The target is a bacterial cytochrome c domain-containing protein.

Target sequence: MKKNNMKYIITLVALVVLTSCGDSKKETKATTPIPKKEIKKTPLEASVARGREIYRENCVTCHMTSGKGVPGAFPPLNPSNWLTEKRTESIHAVKYGLKGPIEVNGQSYDNIMLSLGLENDEVVDVMNYTIQTWNSGDIVTLEEVEAVEK

Starting binder: GPLTPEQQLEVLLAKLQRQFAASQLQAALHWEFADEVQADANRAQRAGELKKARRLERKAAKHRGLAREAEGNAREFLREIFETIAKLEKFN

This is the structural model for those sequences.
Amino acid sequence: MKKNNMKYIITLVALVVLTSCGDSKKETKATTPIPKKEIKKTPLEASVARGREIYRENCVTCHMTSGKGVPGAFPPLNPSNWLTEKRTESIHAVKYGLKGPIEVNGQSYDNIMLSLGLENDEVVDVMNYTIQTWNSGDIVTLEEVEAVEK
Amino acid sequence: GPLTPEQQLEVLLAKLQRQFAASQLQAALHWEFADEVQADANRAQRAGELKKARRLERKAAKHRGLAREAEGNAREFLREIFETIAKLEKFN
């Protein structure tokens, strides 16, 4: 179950100001009002969240929920040396599909990846999801995706 | 040493057989996913959730299209398999 409970950061700031000169009033349970800063996703976290949905709807059929792919048929994304070392080529494959031999994590694949008809912003989001969830790398930007042409 | 022409065809045949199998699997997975999404769309329609039903219908249709594309790829690999077998038979 995907829950965004970890997005909440609650900072309890207690500031108790008591004046007790000859007046022993009841203990004030003055919890300084916690400045409830609205917790927003960073741009990257928002991109990853959208990318998770795009992945579920477009990629899981072949690469599986776990990103492990299918041995001999569909390469893994979890982890994938392509996503870390061949990032431009990975973006190209998502945008336009892929034909021809490749090597992923030391294994050869020469099957067709279909073009999924994703918009450039969807490519940004699914790339950020796969990179941040199972690999490592800098944030993928719309400019980067737009620069990858056919 | 380098592969003989016959050995090159044998390597190609094995590759094409794997590509054919992968394309068939891809088609089957997209058909199965499309059927699941279609069932969800039908349930949404019966529940009166018409916007959800239409969205799910479009998603099912997209996957049926991908399944048909994968089937076309499989047919092309099968044609190449037969061509490669025919070439191999000329060495015998």

All structures and binding effects described here were predicted by computer, not measured in a lab.

Round 1 tried N73D in the binder's second helix, and computed binding went down sharply. N73 had rested against the target's I112, and the variant could not be placed reliably. A negative charge may be costly beside that hydrophobic side chain. The starting binder remained the working design.

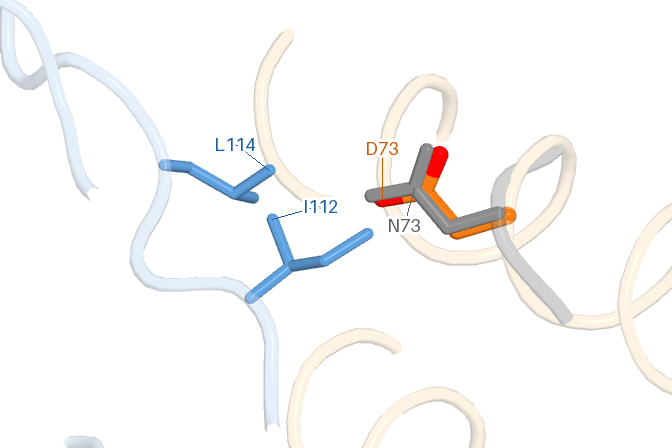
N73D near target I112 and L114, with the old side chain gray, the new one orange and target residues blue. In every panel, a dashed line is a polar contact in that particular model; the description keeps to bonds found in a majority of the models.

Round 2 paired Q26Y with F77T and was strongly disfavored by the calculation. Q26, in the first helix, had touched target F74 and L114 and hydrogen-bonded to the backbone of I112, while binder F77 lay against I112. No dependable pose emerged, and either mutation could be responsible.

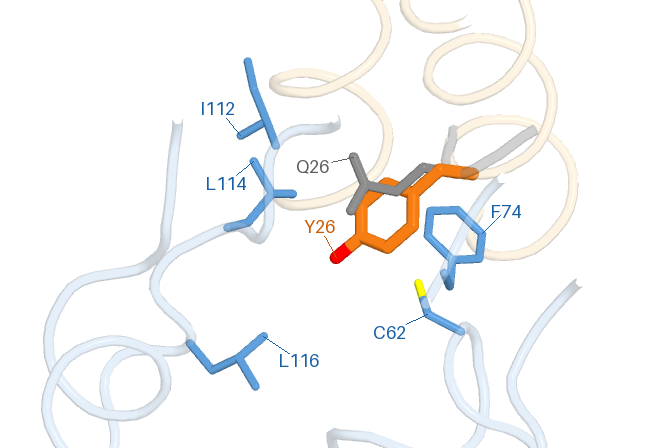
Q26Y overlaid on the earlier pose, near target F74, I112 and L114.

In round 3, A22V was predicted to improve binding. Alanine had reached only target N111, whereas valine also met A73 and F74, and binder L29 gained contact with F74. The slightly larger hydrophobic group probably fills space between the two target loops. A22V entered the working design.

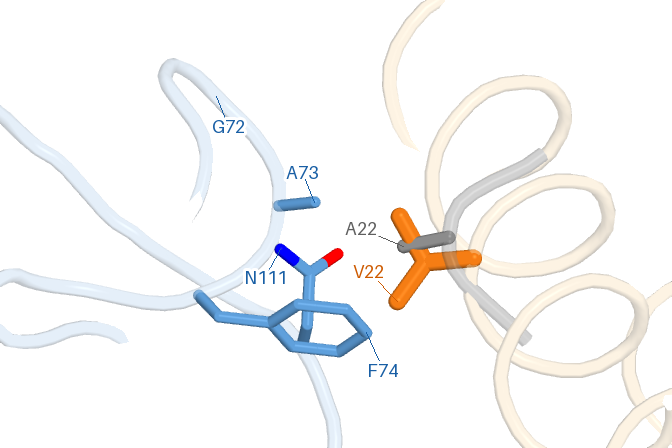
A22V among target G72, A73, F74 and N111.

Round 4 combined R18H and R55H, which came out ahead in the prediction. R18 had only grazed target G72 and N111, but H18 settled against G72 and hydrogen-bonded to its backbone. On the second helix, H55 replaced arginine's salt bridge to target E57 with a hydrogen bond. Shorter side chains may fit these sites better, though their contributions cannot be separated. Both were kept.

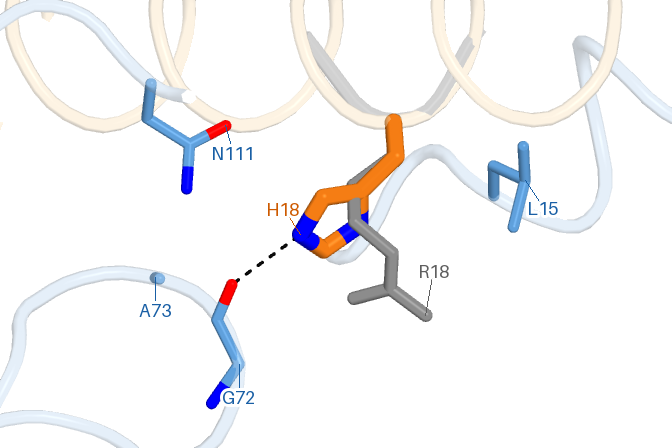
R18H near target G72, A73 and N111, with the old binder overlaid on the new pose.

Round 5, I85M, left computed binding about the same. Neither side chain, late in the second helix, made lasting contact with the target, and isoleucine stayed.

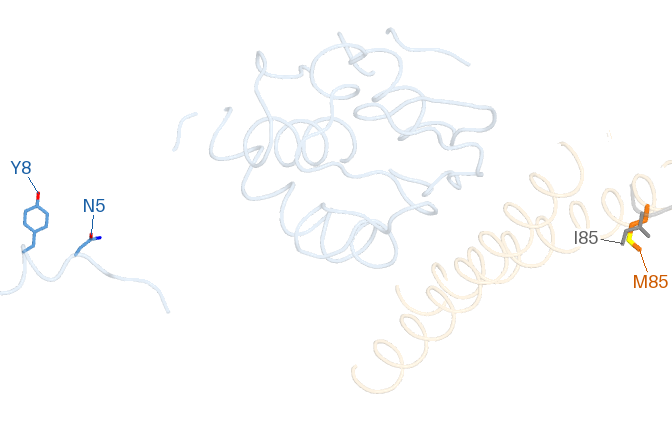
I85M with target N5 and Y8.

N73W, in round 6, came out level in the prediction. Tryptophan kept the contact with target I112 and added one with K99, so there was room for a large neutral ring. The extra contact brought no evident benefit, and N73 was retained.

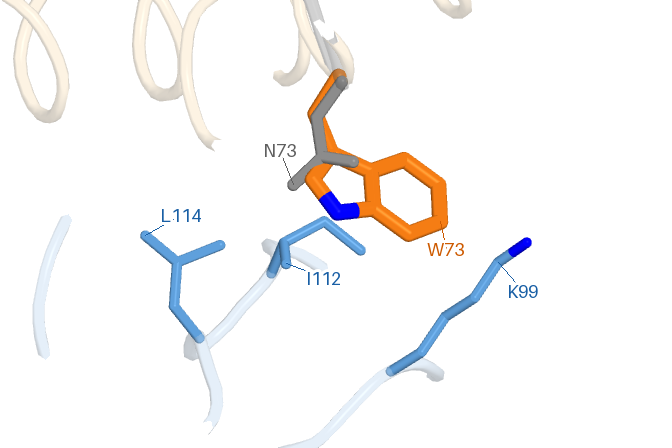
N73W near target K99, I112 and L114, with the old binder overlaid on the new pose.

Round 7 introduced Q26M, making the design much less likely to bind, by the model. Methionine's side chain cannot reproduce glutamine's hydrogen bond to the target's I112 backbone. That may have mattered in this version of the binder, but without a trustworthy pose the cause is uncertain. Glutamine stayed.

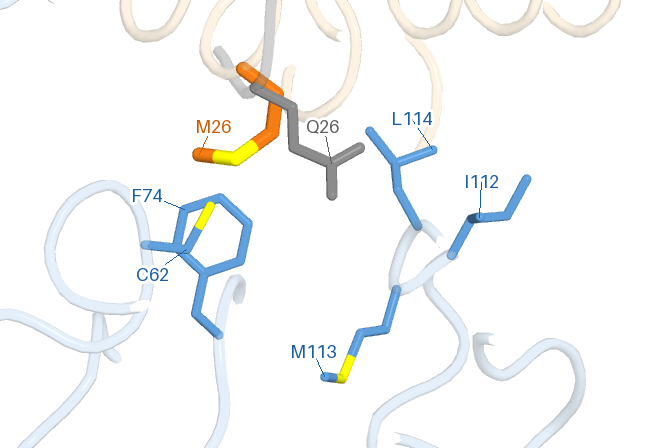
Q26M overlaid on the earlier pose, near target C62, F74 and I112.

With L29H and I85Y in round 8, computed binding fell steeply. L29 had leaned on target F74, but histidine met T61 instead. Binder V22 also lost target A73, and binder F33 lost target T61. Position 85 still made no stable contact, so the likelier cause is a polar ring disturbing the hydrophobic packing around F74. Both mutations were dropped.

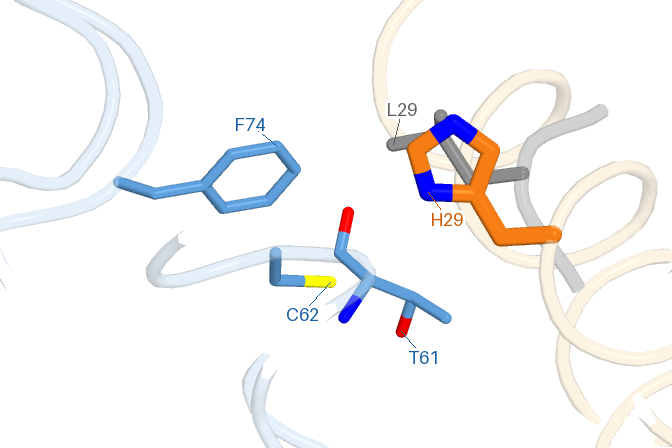
L29H beside target T61, C62 and F74.

Round 9 tested R75D with E89A, and predicted binding hardly moved. Neither second-helix position engaged the target consistently, before or after, which may explain why changing their charges mattered so little. Neither mutation was kept.

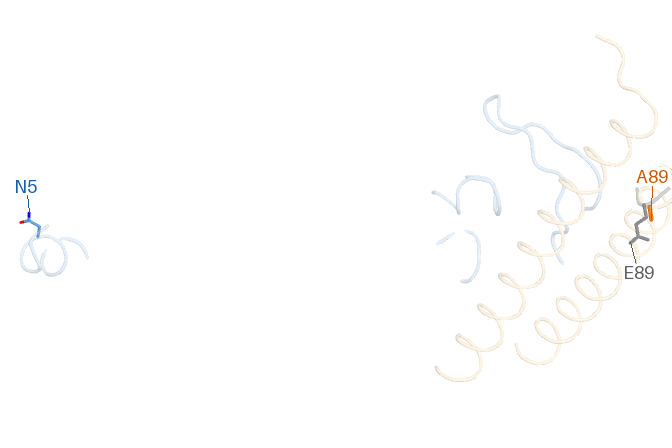
E89A with target N5.

In round 10, Q19R and Q26I came out far behind in the prediction. Both glutamines had hydrogen-bonded to the target's backbone, Q19 at D110 and Q26 at I112. Disturbing two links to one loop is a plausible cause, though the variant's placement was too uncertain to confirm it. The working design kept both glutamines.

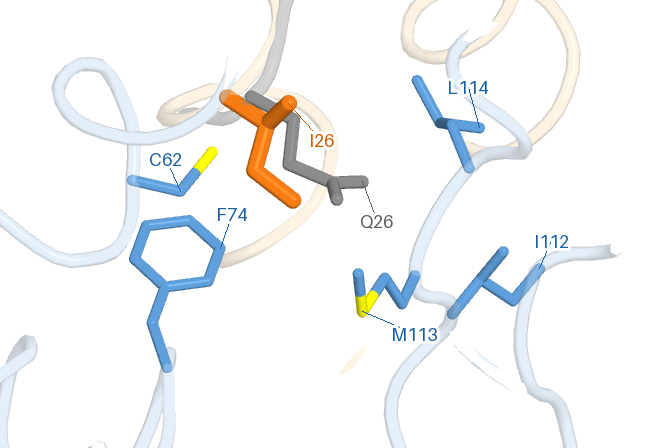
Q26I overlaid on the earlier pose, near target F74, I112 and L114.

Round 11 brought E6R and V22R, a pair predicted to impair binding severely. E6 had no regular partner on the target, while V22 was tucked against target A73, F74 and N111. No reliable pose was found, perhaps because a long, charged arginine cannot fit where valine did. The pair was discarded.

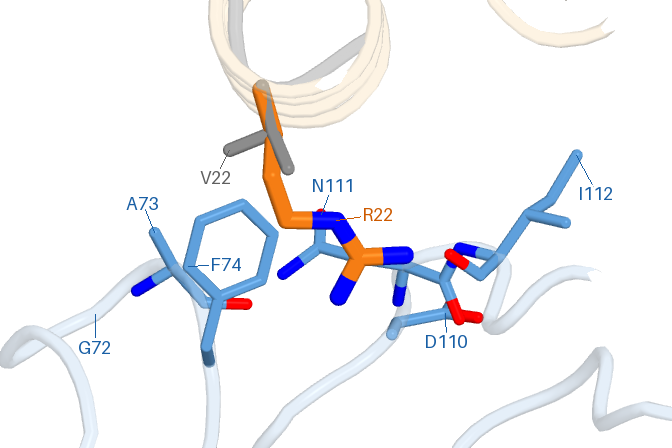
V22R overlaid on the earlier pose, among target A73, F74 and N111.

The calculation favored K59L in round 12. Lysine had lain against E57, on a target helix, and formed a salt bridge with it. Leucine kept the packing without the charge. Exposed salt bridges often contribute little, and leucine may offer a less flexible surface, but the contacts alone do not explain the gain. K59L joined the working design.

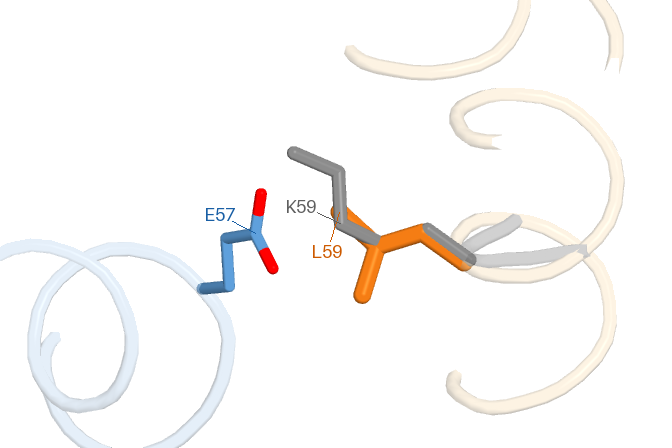
K59L beside target E57.

Round 13 combined Q26M with L78A, and computed binding was essentially unchanged. Methionine gave up the hydrogen bond to target I112 but nestled against C62, F74 and L114. Position 78 had no persistent target contact either way. Unlike in round 7, packing may have compensated for the missing bond, though whether K59L or L78A made the difference is unclear. Neither new mutation was carried forward.

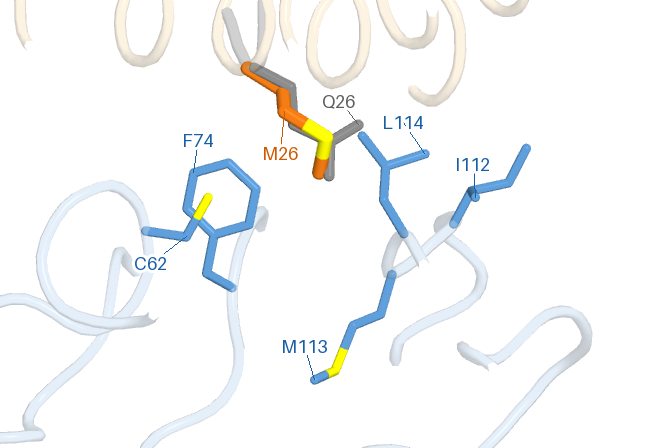
Q26M among target C62, F74, I112 and L114.

Q19H and L59H, in round 14, were heavily disfavored by the calculation. H19 preserved the hydrogen bond to the target's D110 backbone, H59 touched target E57 and bonded to its backbone, and binder H18 gained a bond to target N111. These contacts do not account for the loss, a reminder that more hydrogen bonds need not mean better predicted binding. Q19 and L59 stayed.

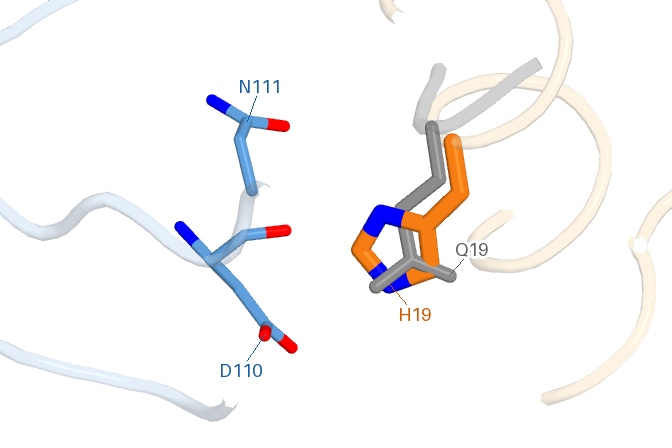
Q19H beside target D110 and N111.

Round 15, A70T, made no appreciable difference to predicted binding. Both residues merely brushed target L114. Binder Q26 lost its hydrogen bond to target I112, again suggesting that this bond is not always essential. Alanine was retained.

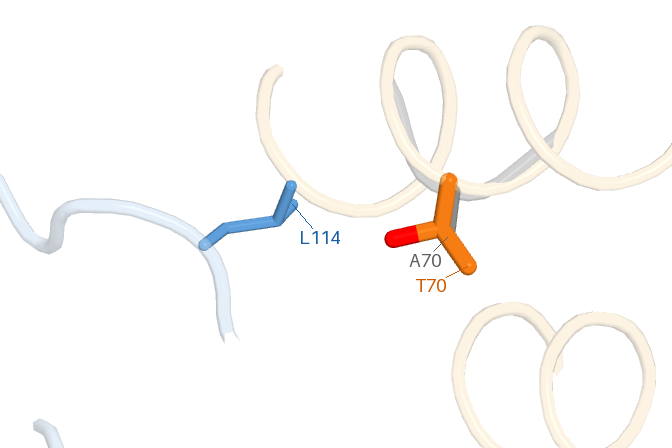
A70T near target L114.

In round 16, A70W with N73Y left the design far less likely to bind, by the model. Both rings pressed against target I112 and L114, and Y73 hydrogen-bonded to target K99. On the binder's first helix, however, V22 lost target A73 and L25 lost target F74. Binder Q26 switched its backbone bond from target I112 to T61, which binder H30 now also touched. The added bulk may have levered that helix out of position, and both mutations were set aside.

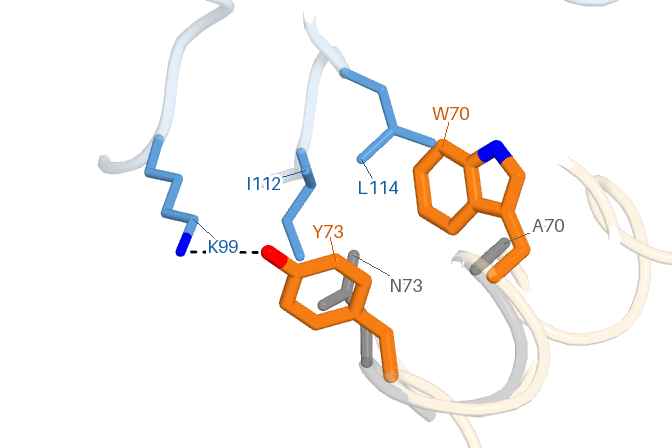
A70W and N73Y near target K99, I112 and L114.

Round 17 paired Q26L with L59Y, and computed binding went down a long way. Q26 had joined target F74 to the I112 backbone, and L59 had rested on target E57. With no credible pose for the variant, lost polarity at 26 cannot be told apart from added bulk at 59. Neither mutation was adopted.

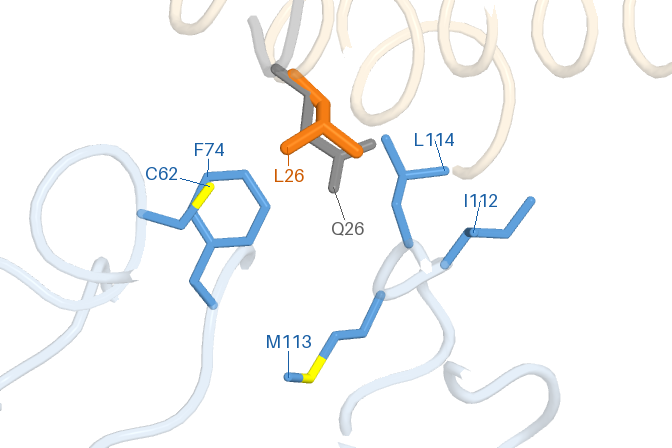
Q26L overlaid on the earlier pose, near target F74, I112 and L114.

The best design overall was the working design from round 12, carrying R18H, A22V, R55H and K59L. It came out far ahead of the start in the prediction, with a confidently modelled interface.

Final binder: GPLTPEQQLEVLLAKLQHQFAVSQLQAALHWEFADEVQADANRAQRAGELKKARHLERLAAKHRGLAREAEGNAREFLREIFETIAKLEKFN

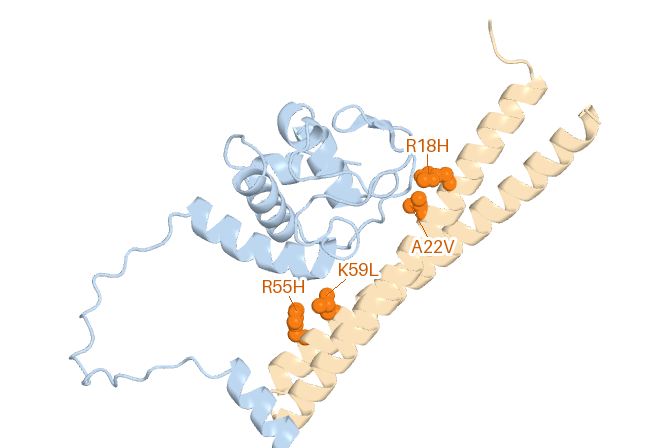
The final complex, with the target pale blue, the binder pale orange and side chains that differ from the start as orange spheres.

For this target, the predictions favor a hydrophobic patch on the binder's first helix, with V22, L25 and L29 gathered around target F74 and binder F33 against target E57 and T61. Position 22 did best with a compact, branched side chain. Polar residues complete that face: K15 pairs with target D110, while H18, Q19 and Q26 hydrogen-bond to the target backbone at G72, D110 and I112. Glutamine is the safest choice at 26, where methionine was tolerated in only one setting.

On the second helix, the predictions favor H55, L59 and H63 around target E57, with leucine preferred to a salt-bridging lysine at 59. Binder K62 supplies hydrogen bonds to target N58 and the L116 backbone. Binder L66 and E69 cover target L114, and binder N73 and F77 cover target I112.

The calculations argue against aspartate at 73. Less directly, since these came in pairs, they also disfavor arginine at 22, histidine at 29, histidines at both 19 and 59, large rings at both 70 and 73, and tyrosine, isoleucine or leucine at 26. Mutations away from the interface offered no predicted gain, and new contacts did not pay when they came at the expense of the packing around target F74.